Engineer: A lone phenylalanine stands out among the helical residues of this site, on a metallopeptidase family protein from Bacillota. What surrounds it, and how does our nanobody approach it?

Target sequence: MNNFPSIDEVHDILDEIAQEIPDVFFKELNQGILLLPEHKLHFESRTRDKLYIMGEYRKSITGRQIIMYYGSFERLYKGMSKERLYEKLKDTLLHEFTHHLESLAGEVGLEVKDSKDLRKYRNRLT

Starting nanobody: QVQLVESGGGLVQPGRSLRLSCAASGYAFSKRRLAWYRQAPGKQRELVASITPGGSTNYADSVKGRFTISRDNGKNTVYLQMNSLKPEDTAVYYCNVGYLSYWGQGTQVTVSS

Modelled complex:
């Protein structure tokens, strides 16, 4: 059967992943993590070779947010086991948190220590 | 699908109180962090209050001592009691269950003479 988890099921998986992320990483993430039902294609995407955007980090005058595109996961990972999908969702979410942490480090004028230490810490998370 | 319905907003005079409610459906409410956020025109959305499954609370400095978050797991409802309201509290208030957010319509709170 060609089943992919519902958007509600993916929401629960992402929420479970987010509960394991240290609270300090949510600093200034005032617009939160948003799971959108749509997919998104990279502007260089081709009709025969689609390039999906799985998530993105946005910083604007209104704040900071992480976006996850349910439709992109559904299209790219259709037929994937739930265990593998969990890891893909986790990898994407942590990637967007890396952008958030790098953005915060940039705001303190780069007197802040090298973001490599933050990435090493992130890579050692369970 | 998770559905969040905020209510209880309105127009009130400074110094008065309001109680906001948020009903959630389709969700394991009792095991989740609950939160209230607000967004005033031209400002960033901000966390106002949160409460853990174990009952620990956290508040923005601007509302400490005036606002109280609470939960009723039997009704799948989170509340925000807002006392001693100030014009600066004027905003659309949104509730949140878990760490992921759906941005609904929220409930408008206006504090004005």
């Amino acid at each position: 059967m060609n089943n992919f988890p519902s958007i509600d099921e993916v929401h629960d998986i992402l929420d479970e992943i987010a509960q394991e992320i240290p609270d300090v990483f949510f600093k200034e993430l005032n617009q939160g993590i948003l799971l959108l039902p749509e997919h998104k294609l990279h502007f260089e995407s081709r009709t025969r070779d689609k390039l999906y955007i799985m998530g993105e980090y946005r910083k604007s005058i209104t704040g900071r947010q992480i976006i996850m595109y349910y439709g992109s996961f559904e299209r790219l990972y259709k037929g994937m086991s739930k265990e593998r999908l969990y890891e893909k969702l986790k990898d994407t979410l942590l990637h967007e948190f890396t952008h958030h942490l790098e953005s915060l480090a940039g705001e303190v004028g780069l007197e802040v220590k090298d973001s490599k230490d933050l990435r090493k810490y992130r890579n050692r998370l369970t | 699908q998770v559905q969040l319905v905020e209510s209880g907003g309105g127009l009130v005079q400074p110094g008065r109180s309001l109680r906001l409610s948020c009903a959630a459906s389709g969700y394991a409410f009792s095991k989740r962090r609950l939160a209230w956020y607000r967004q005033a025109p031209g400002k960033q959305r901000e966390l106002v209050a949160s409460i853990t499954p174990g009952g620990s609370t956290n508040y923005a400095d601007s509302v400490k001592g005036r606002f109280t978050i609470s939960r009723d797991n039997g009704k799948n409802t989170v509340y925000l009691q807002m006392n001693s309201l100030k014009p600066e509290d004027t905003a659309v208030y949104y509730c949140n269950v878990g760490y992921l957010s759906y941005w609904g319509q929220g409930t408008q709170v206006t504090v004005s003479s």

Analyst: That is the target's F26. The site also holds the acidic helical residues D8, D12, D15 and D23, and a strand running from I33 to L35. Numbering is sequential along each chain, with no antibody scheme. All structures here are computed, and every outcome reflects a predicted interface rather than a measured affinity.

The nanobody's CDR3 lays Y99 against target F26 and L100 between helix and strand, while S101 pairs its backbone with target I33. In CDR1, R32 forms a salt bridge with target D12. Framework residues Q44 and R45 reach the target's loops.

Engineer: What do Y99M and L100F do together in CDR3?

Analyst: The pair underperforms the starting design in silico. Y99 lies against target A18, Q19 and F26, and L100 against H11, L14, D15, I33 and L35, but the variant cannot be placed reliably. Losing one ring or adding another may spoil the fit.

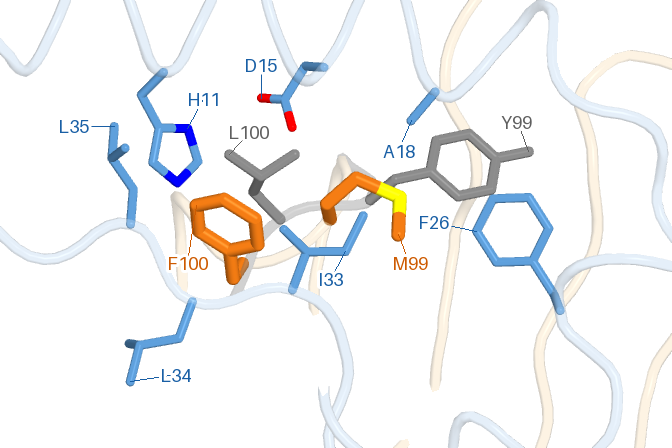
Y99M and L100F near target F26, I33 and L35, with old side chains gray, new ones orange and target residues blue. Each close-up shows one of several predicted models, with close polar atoms joined by dashes; the text counts only contacts that most of the models share.

Engineer: And G98H with S101L, in the same loop?

Analyst: This trial also underperforms. G98 only grazes target D15, and S101 makes the backbone pairing with I33. With two bulkier side chains the binding mode becomes uncertain, perhaps through crowding.

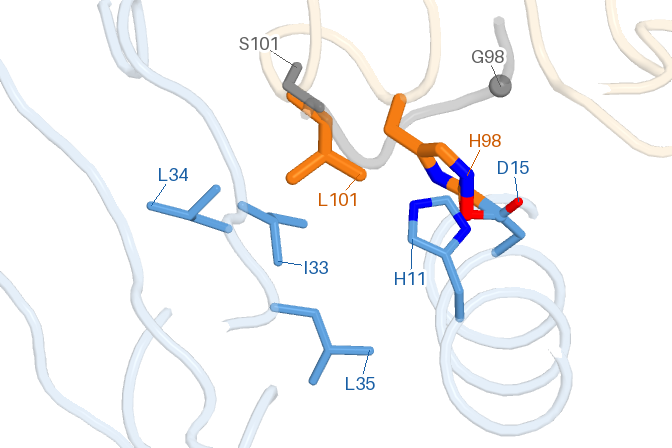
G98H and S101L with target D15, I33, L34 and L35.

Engineer: How about T52S in CDR2 with L100M in CDR3?

Analyst: It outperforms the start by a wide margin in silico and becomes the parent sequence, the design that trials are built on and compared with. Position 52 has no lasting contact either way. M100 keeps leucine's contacts with target H11, L14, D15 and I33, dropping L35. An unbranched, flexible chain may settle better there, though this trial cannot separate the mutations.

Nearby contacts shift too. Binder Y27 gains a hydrogen bond to target D15, and R33 a salt bridge with D23. R32 gives up its bridge to D12 and rests against D15, while Y99 loses its backbone hydrogen bond to D15.

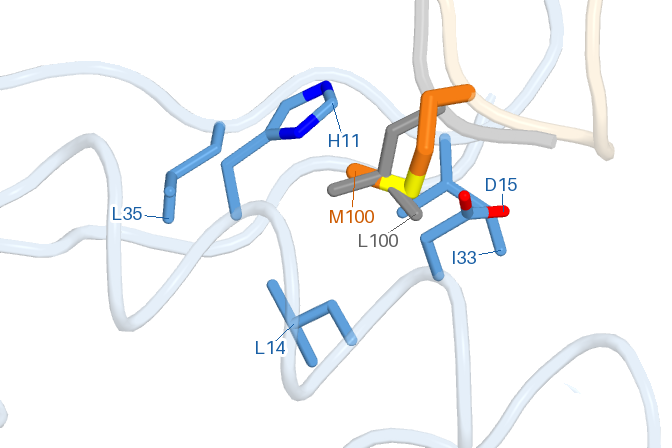
L100M among target H11, L14, D15, I33 and L35.

Engineer: What happens with Y27K in CDR1?

Analyst: The lysine outperforms the parent sequence and is carried forward. Tyrosine's hydrogen bond to target D15 goes, and K27 finds no stable partner, but Y99 regains its backbone bond to D15. That recovery, or extra positive charge near an acidic helix, could explain the gain.

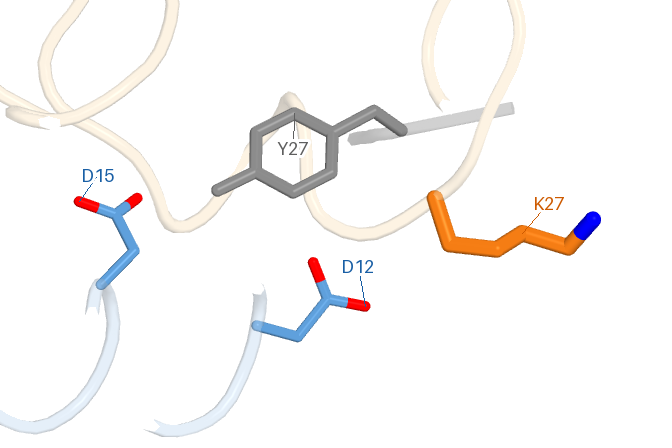
Y27K with target D12 and D15.

Engineer: And V97A, at the base of CDR3?

Analyst: In silico it underperforms, so valine stays. Both residues merely brush target D15, and binder R45 even gains a hydrogen bond to Q31. The contacts don't explain the decline.

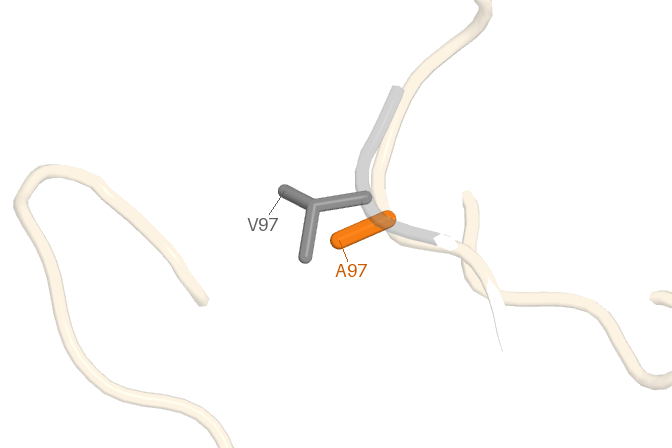
V97A, with no target residue close enough to be drawn.

Engineer: How do G98D and Y99I fare?

Analyst: They underperform badly. In the parent sequence, Y99 touches target A18, Q19 and F26, hydrogen-bonds to D23, and uses its backbone to bond with D15 and I33. The variant has no dependable placement. Isoleucine lacks the ring and hydroxyl, and aspartate may be repelled by D15.

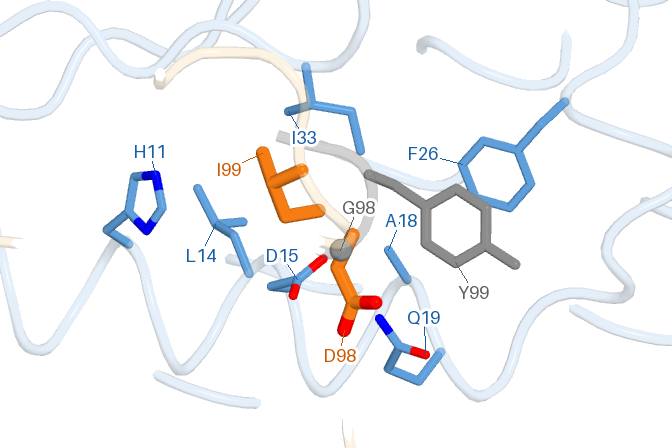
G98D and Y99I, laid onto the earlier design's pose, with target D15, A18, Q19 and F26.

Engineer: What about R33Q in CDR1 with G98R?

Analyst: That combination falls far short of the parent sequence, underperforming in silico. Binder R33 bridges to target D23 and bonds to Q19 through its backbone, while G98 skims D15 and Q19. No convincing complex emerges once they change. Glutamine cannot form the salt bridge, and arginine may not fit at 98.

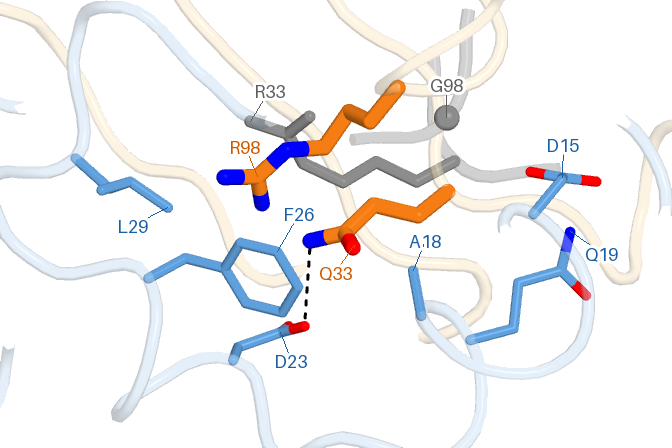
R33Q and G98R with target D15, Q19, D23 and F26.

Engineer: What does M100L do alone?

Analyst: It underperforms heavily. Methionine nestles among target H11, L14, D15 and I33, whereas leucine leaves the arrangement in doubt. Both are hydrophobic, so shape and flexibility probably matter. This suggests that L100M drove the earlier gain, although position 27 now differs.

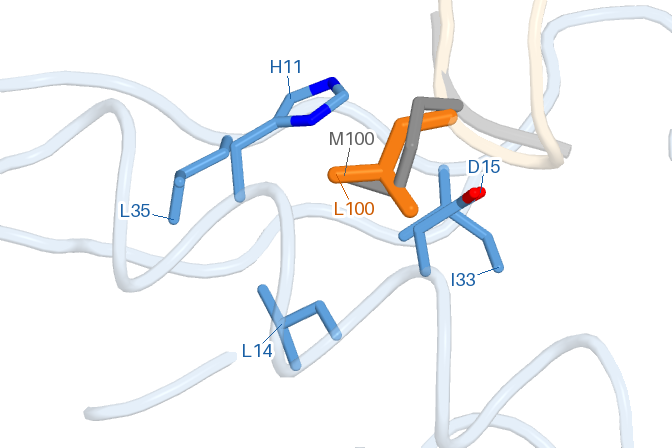
M100L with target H11, L14, D15, I33 and L35.

Engineer: And G98E paired with Y99W?

Analyst: The pair underperforms by a large margin. The prediction cannot settle on a complex to replace the one with Y99 against target F26. Glutamate brings negative charge toward D15, and tryptophan is bigger than tyrosine; either could contribute.

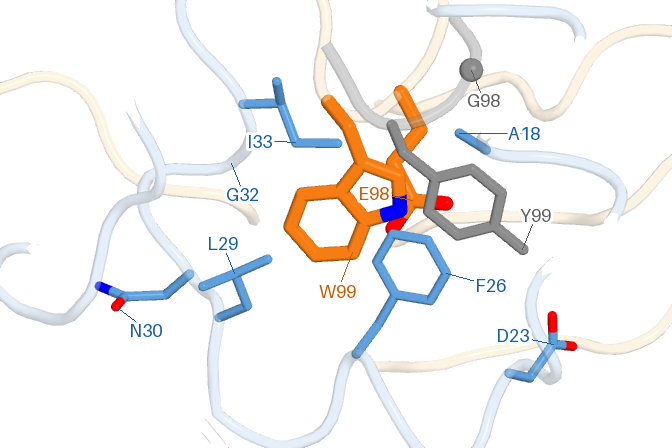
G98E and Y99W with target A18, D23, F26 and I33.

Engineer: How does K27R in CDR1 do with Y102M in CDR3?

Analyst: This variant outperforms the parent sequence in silico, and both mutations are kept. Where lysine had no firm partner, R27 lies against target D12 and forms a salt bridge with it, plausibly helped by its longer reach and broad charged tip. M102 also makes fuller contact with H11 than tyrosine did. The trial doesn't apportion the credit.

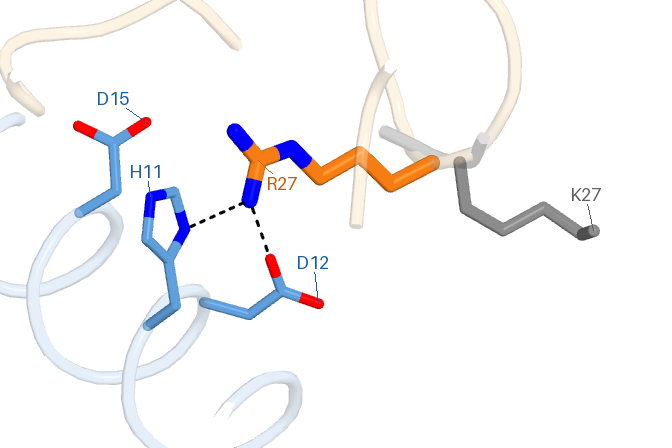
K27R with target H11, D12 and D15.

Engineer: What comes of R32N in CDR1?

Analyst: On its own, it underperforms severely. Binder R32 now forms a salt bridge with target D15 and leans on Q19. With the short, neutral asparagine, the docking is no longer trustworthy, suggesting that charge and reach matter here.

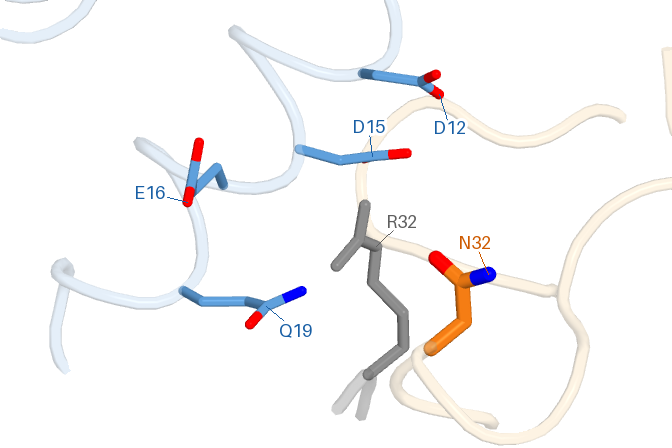
R32N with target D12, D15, E16 and Q19.

Engineer: And two aromatic substitutions, R33Y and Y99W?

Analyst: Together they underperform markedly. Y33 keeps the backbone bond to target Q19 but only rests against D23, without a salt bridge. W99 retains its backbone bonds and contacts with A18 and F26, but loses the Q19 contact and the hydrogen bond to D23. Binder S50 gains a bond to D23, apparently too little to replace both partners.

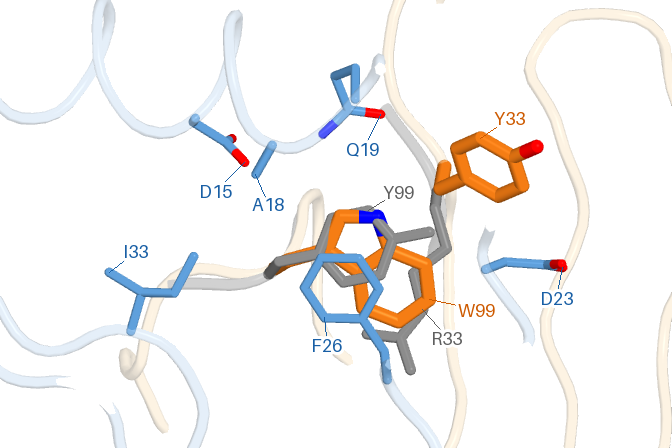
R33Y and Y99W with target A18, Q19, D23 and F26.

Engineer: What about R33N with M102N?

Analyst: The trial underperforms considerably in silico. N33 hydrogen-bonds to target Q19 but has no bridge to D23, and N102 drifts from H11. Binder R32 adds contact with D15, yet Y99 loses its backbone bond there and its contacts with A18 and Q19. The loosening seems to spread beyond the mutated positions.

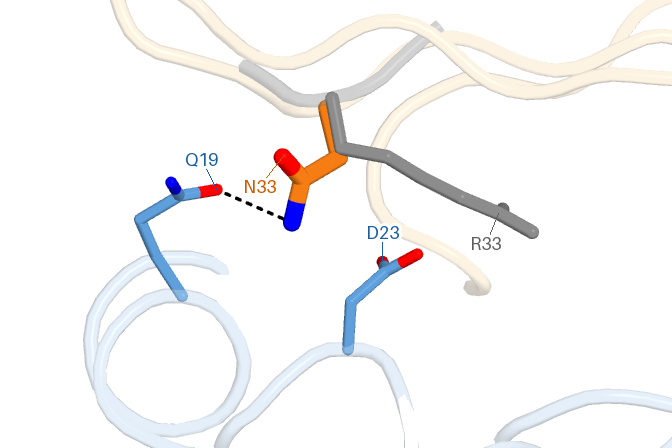
R33N with target Q19 and D23.

Engineer: How do R27Y and Y99K compare with the parent sequence?

Analyst: They underperform it greatly. Y27 gives up the salt bridge with target D12 and scarcely reaches H11. K99 keeps contact with A18, Q19 and F26, bonds to the backbones of A18 and I21, and bridges to D23. Binder M100 and S101 gain hydrogen bonds too. However, R33 loses its links to Q19 and D23, and R32 its contact with Q19. Lysine may simply displace R33 from D23, leaving CDR1 poorly attached.

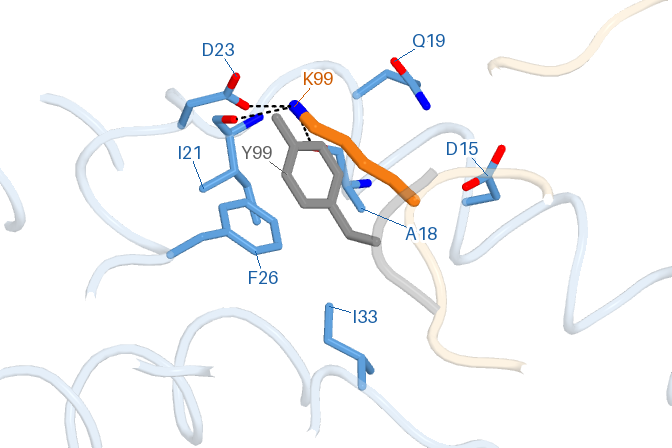
Y99K with target A18, Q19, I21, D23 and F26.

Engineer: And R33K with Y99E?

Analyst: Here too the variant underperforms by a lot. K33 keeps the positive charge but hardly meets target D23. E99 loses the F26 contact and puts a negative charge near D23, where repulsion is expected. Binder R32 also leaves Q19, though S101 gains a hydrogen bond to the I33 backbone.

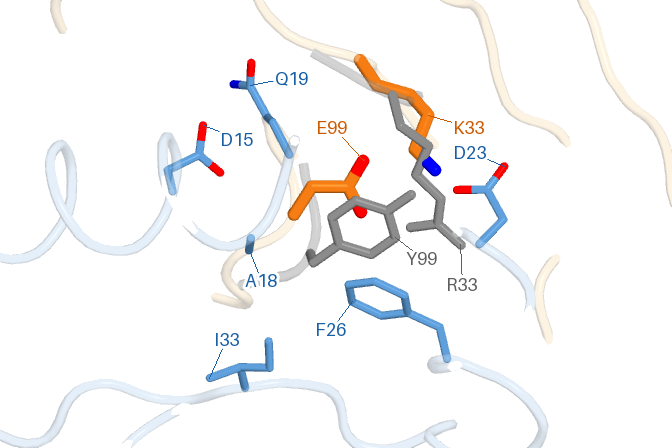
R33K and Y99E with target Q19, D23 and F26.

Engineer: What does Y99G do by itself?

Analyst: It strongly underperforms in silico. Glycine removes the ring lying against target A18, Q19 and F26 and the hydroxyl serving D23, and no reliable complex is predicted. Although glycine could still make the backbone bonds, the side chain appears necessary to hold the loop in place.

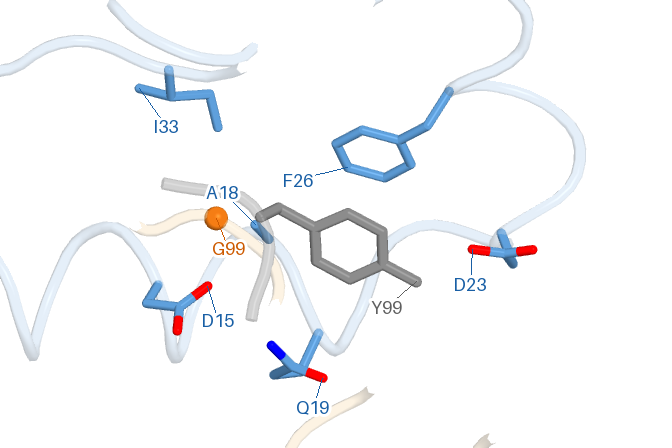
Y99G, laid onto the earlier design's pose, with target A18, Q19, D23 and F26.

Engineer: And G98H together with Y99N?

Analyst: That pairing underperforms sharply, and its position on the target is unresolved. Asparagine can hydrogen-bond but offers little surface to target F26, while histidine adds bulk where glycine passes close to D15 and Q19.

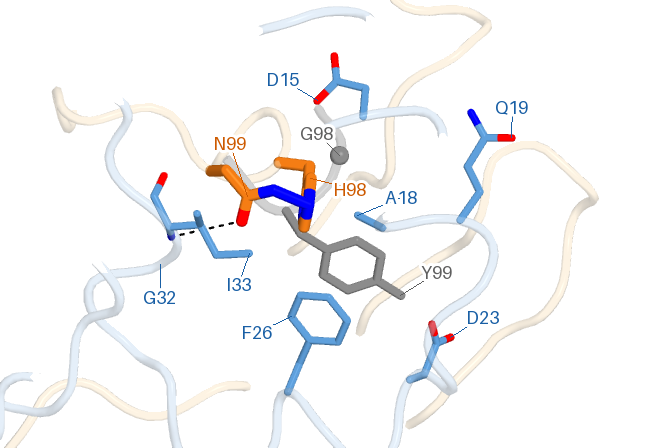
G98H and Y99N with target D15, Q19, D23 and F26.

Engineer: What is the effect of P53S in CDR2 with M102Y?

Analyst: It performs about level with the parent sequence in silico, so neither mutation is kept. Position 53 stays clear of the target, and Y102 touches H11 more lightly than methionine does. Unless P53S masks a loss, this points to K27R as the main source of the gain it shared with Y102M.

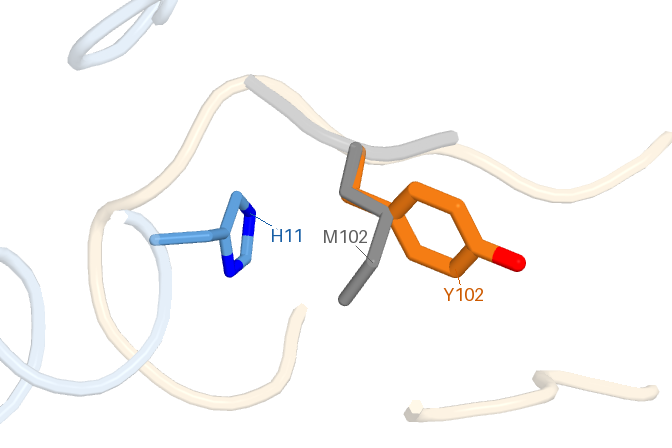
M102Y beside target H11.

Engineer: How about S50T in CDR2 with G98R?

Analyst: The variant underperforms substantially. S50 sits at the fringe of target D23, and G98 at the fringe of D15 and Q19; enlarging both leaves no credible binding mode. Arginine's charge should suit this surface, so crowding is a plausible cause, though threonine may share the blame.

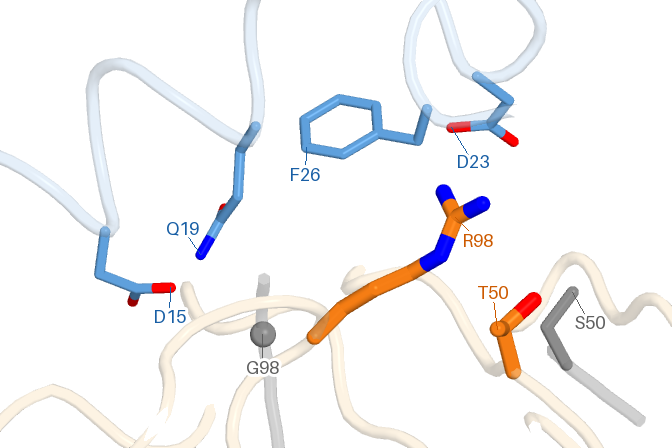
S50T and G98R with target D15, Q19, D23 and F26.

Engineer: Which design comes out best overall?

Analyst: The one carrying Y27R, T52S, L100M and Y102M. It far outperforms the start in silico, and its interface is predicted with confidence.

Final nanobody: QVQLVESGGGLVQPGRSLRLSCAASGRAFSKRRLAWYRQAPGKQRELVASISPGGSTNYADSVKGRFTISRDNGKNTVYLQMNSLKPEDTAVYYCNVGYMSMWGQGTQVTVSS

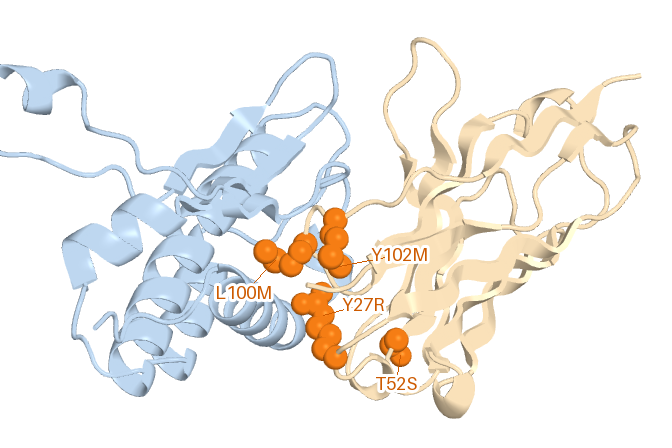
The whole final complex, with the target pale blue, the binder pale orange and side chains that differ from the start as orange spheres.

Engineer: So what does this target want from a binder?

Analyst: The predictions favor arginines at binder positions 27, 32 and 33, facing the target's D12, D15 and D23 respectively. In CDR3 they favor tyrosine at 99, with its ring against target F26 and its hydroxyl toward D23, and methionine at 100, between the helix and I33. The backbones of Y99 and S101 pair with that strand residue, while framework Q44 and R45 hold the target's loops. Binder positions 52, 53 and 102 look more forgiving.

The predictions argue against leucine at 100, alanine at 97, shortening R32, stripping the ring from 99 or placing acids near the target's aspartates. Glycine at 98 and arginine at 33 also look worth keeping: every variant replacing either underperforms, although each carries a second mutation.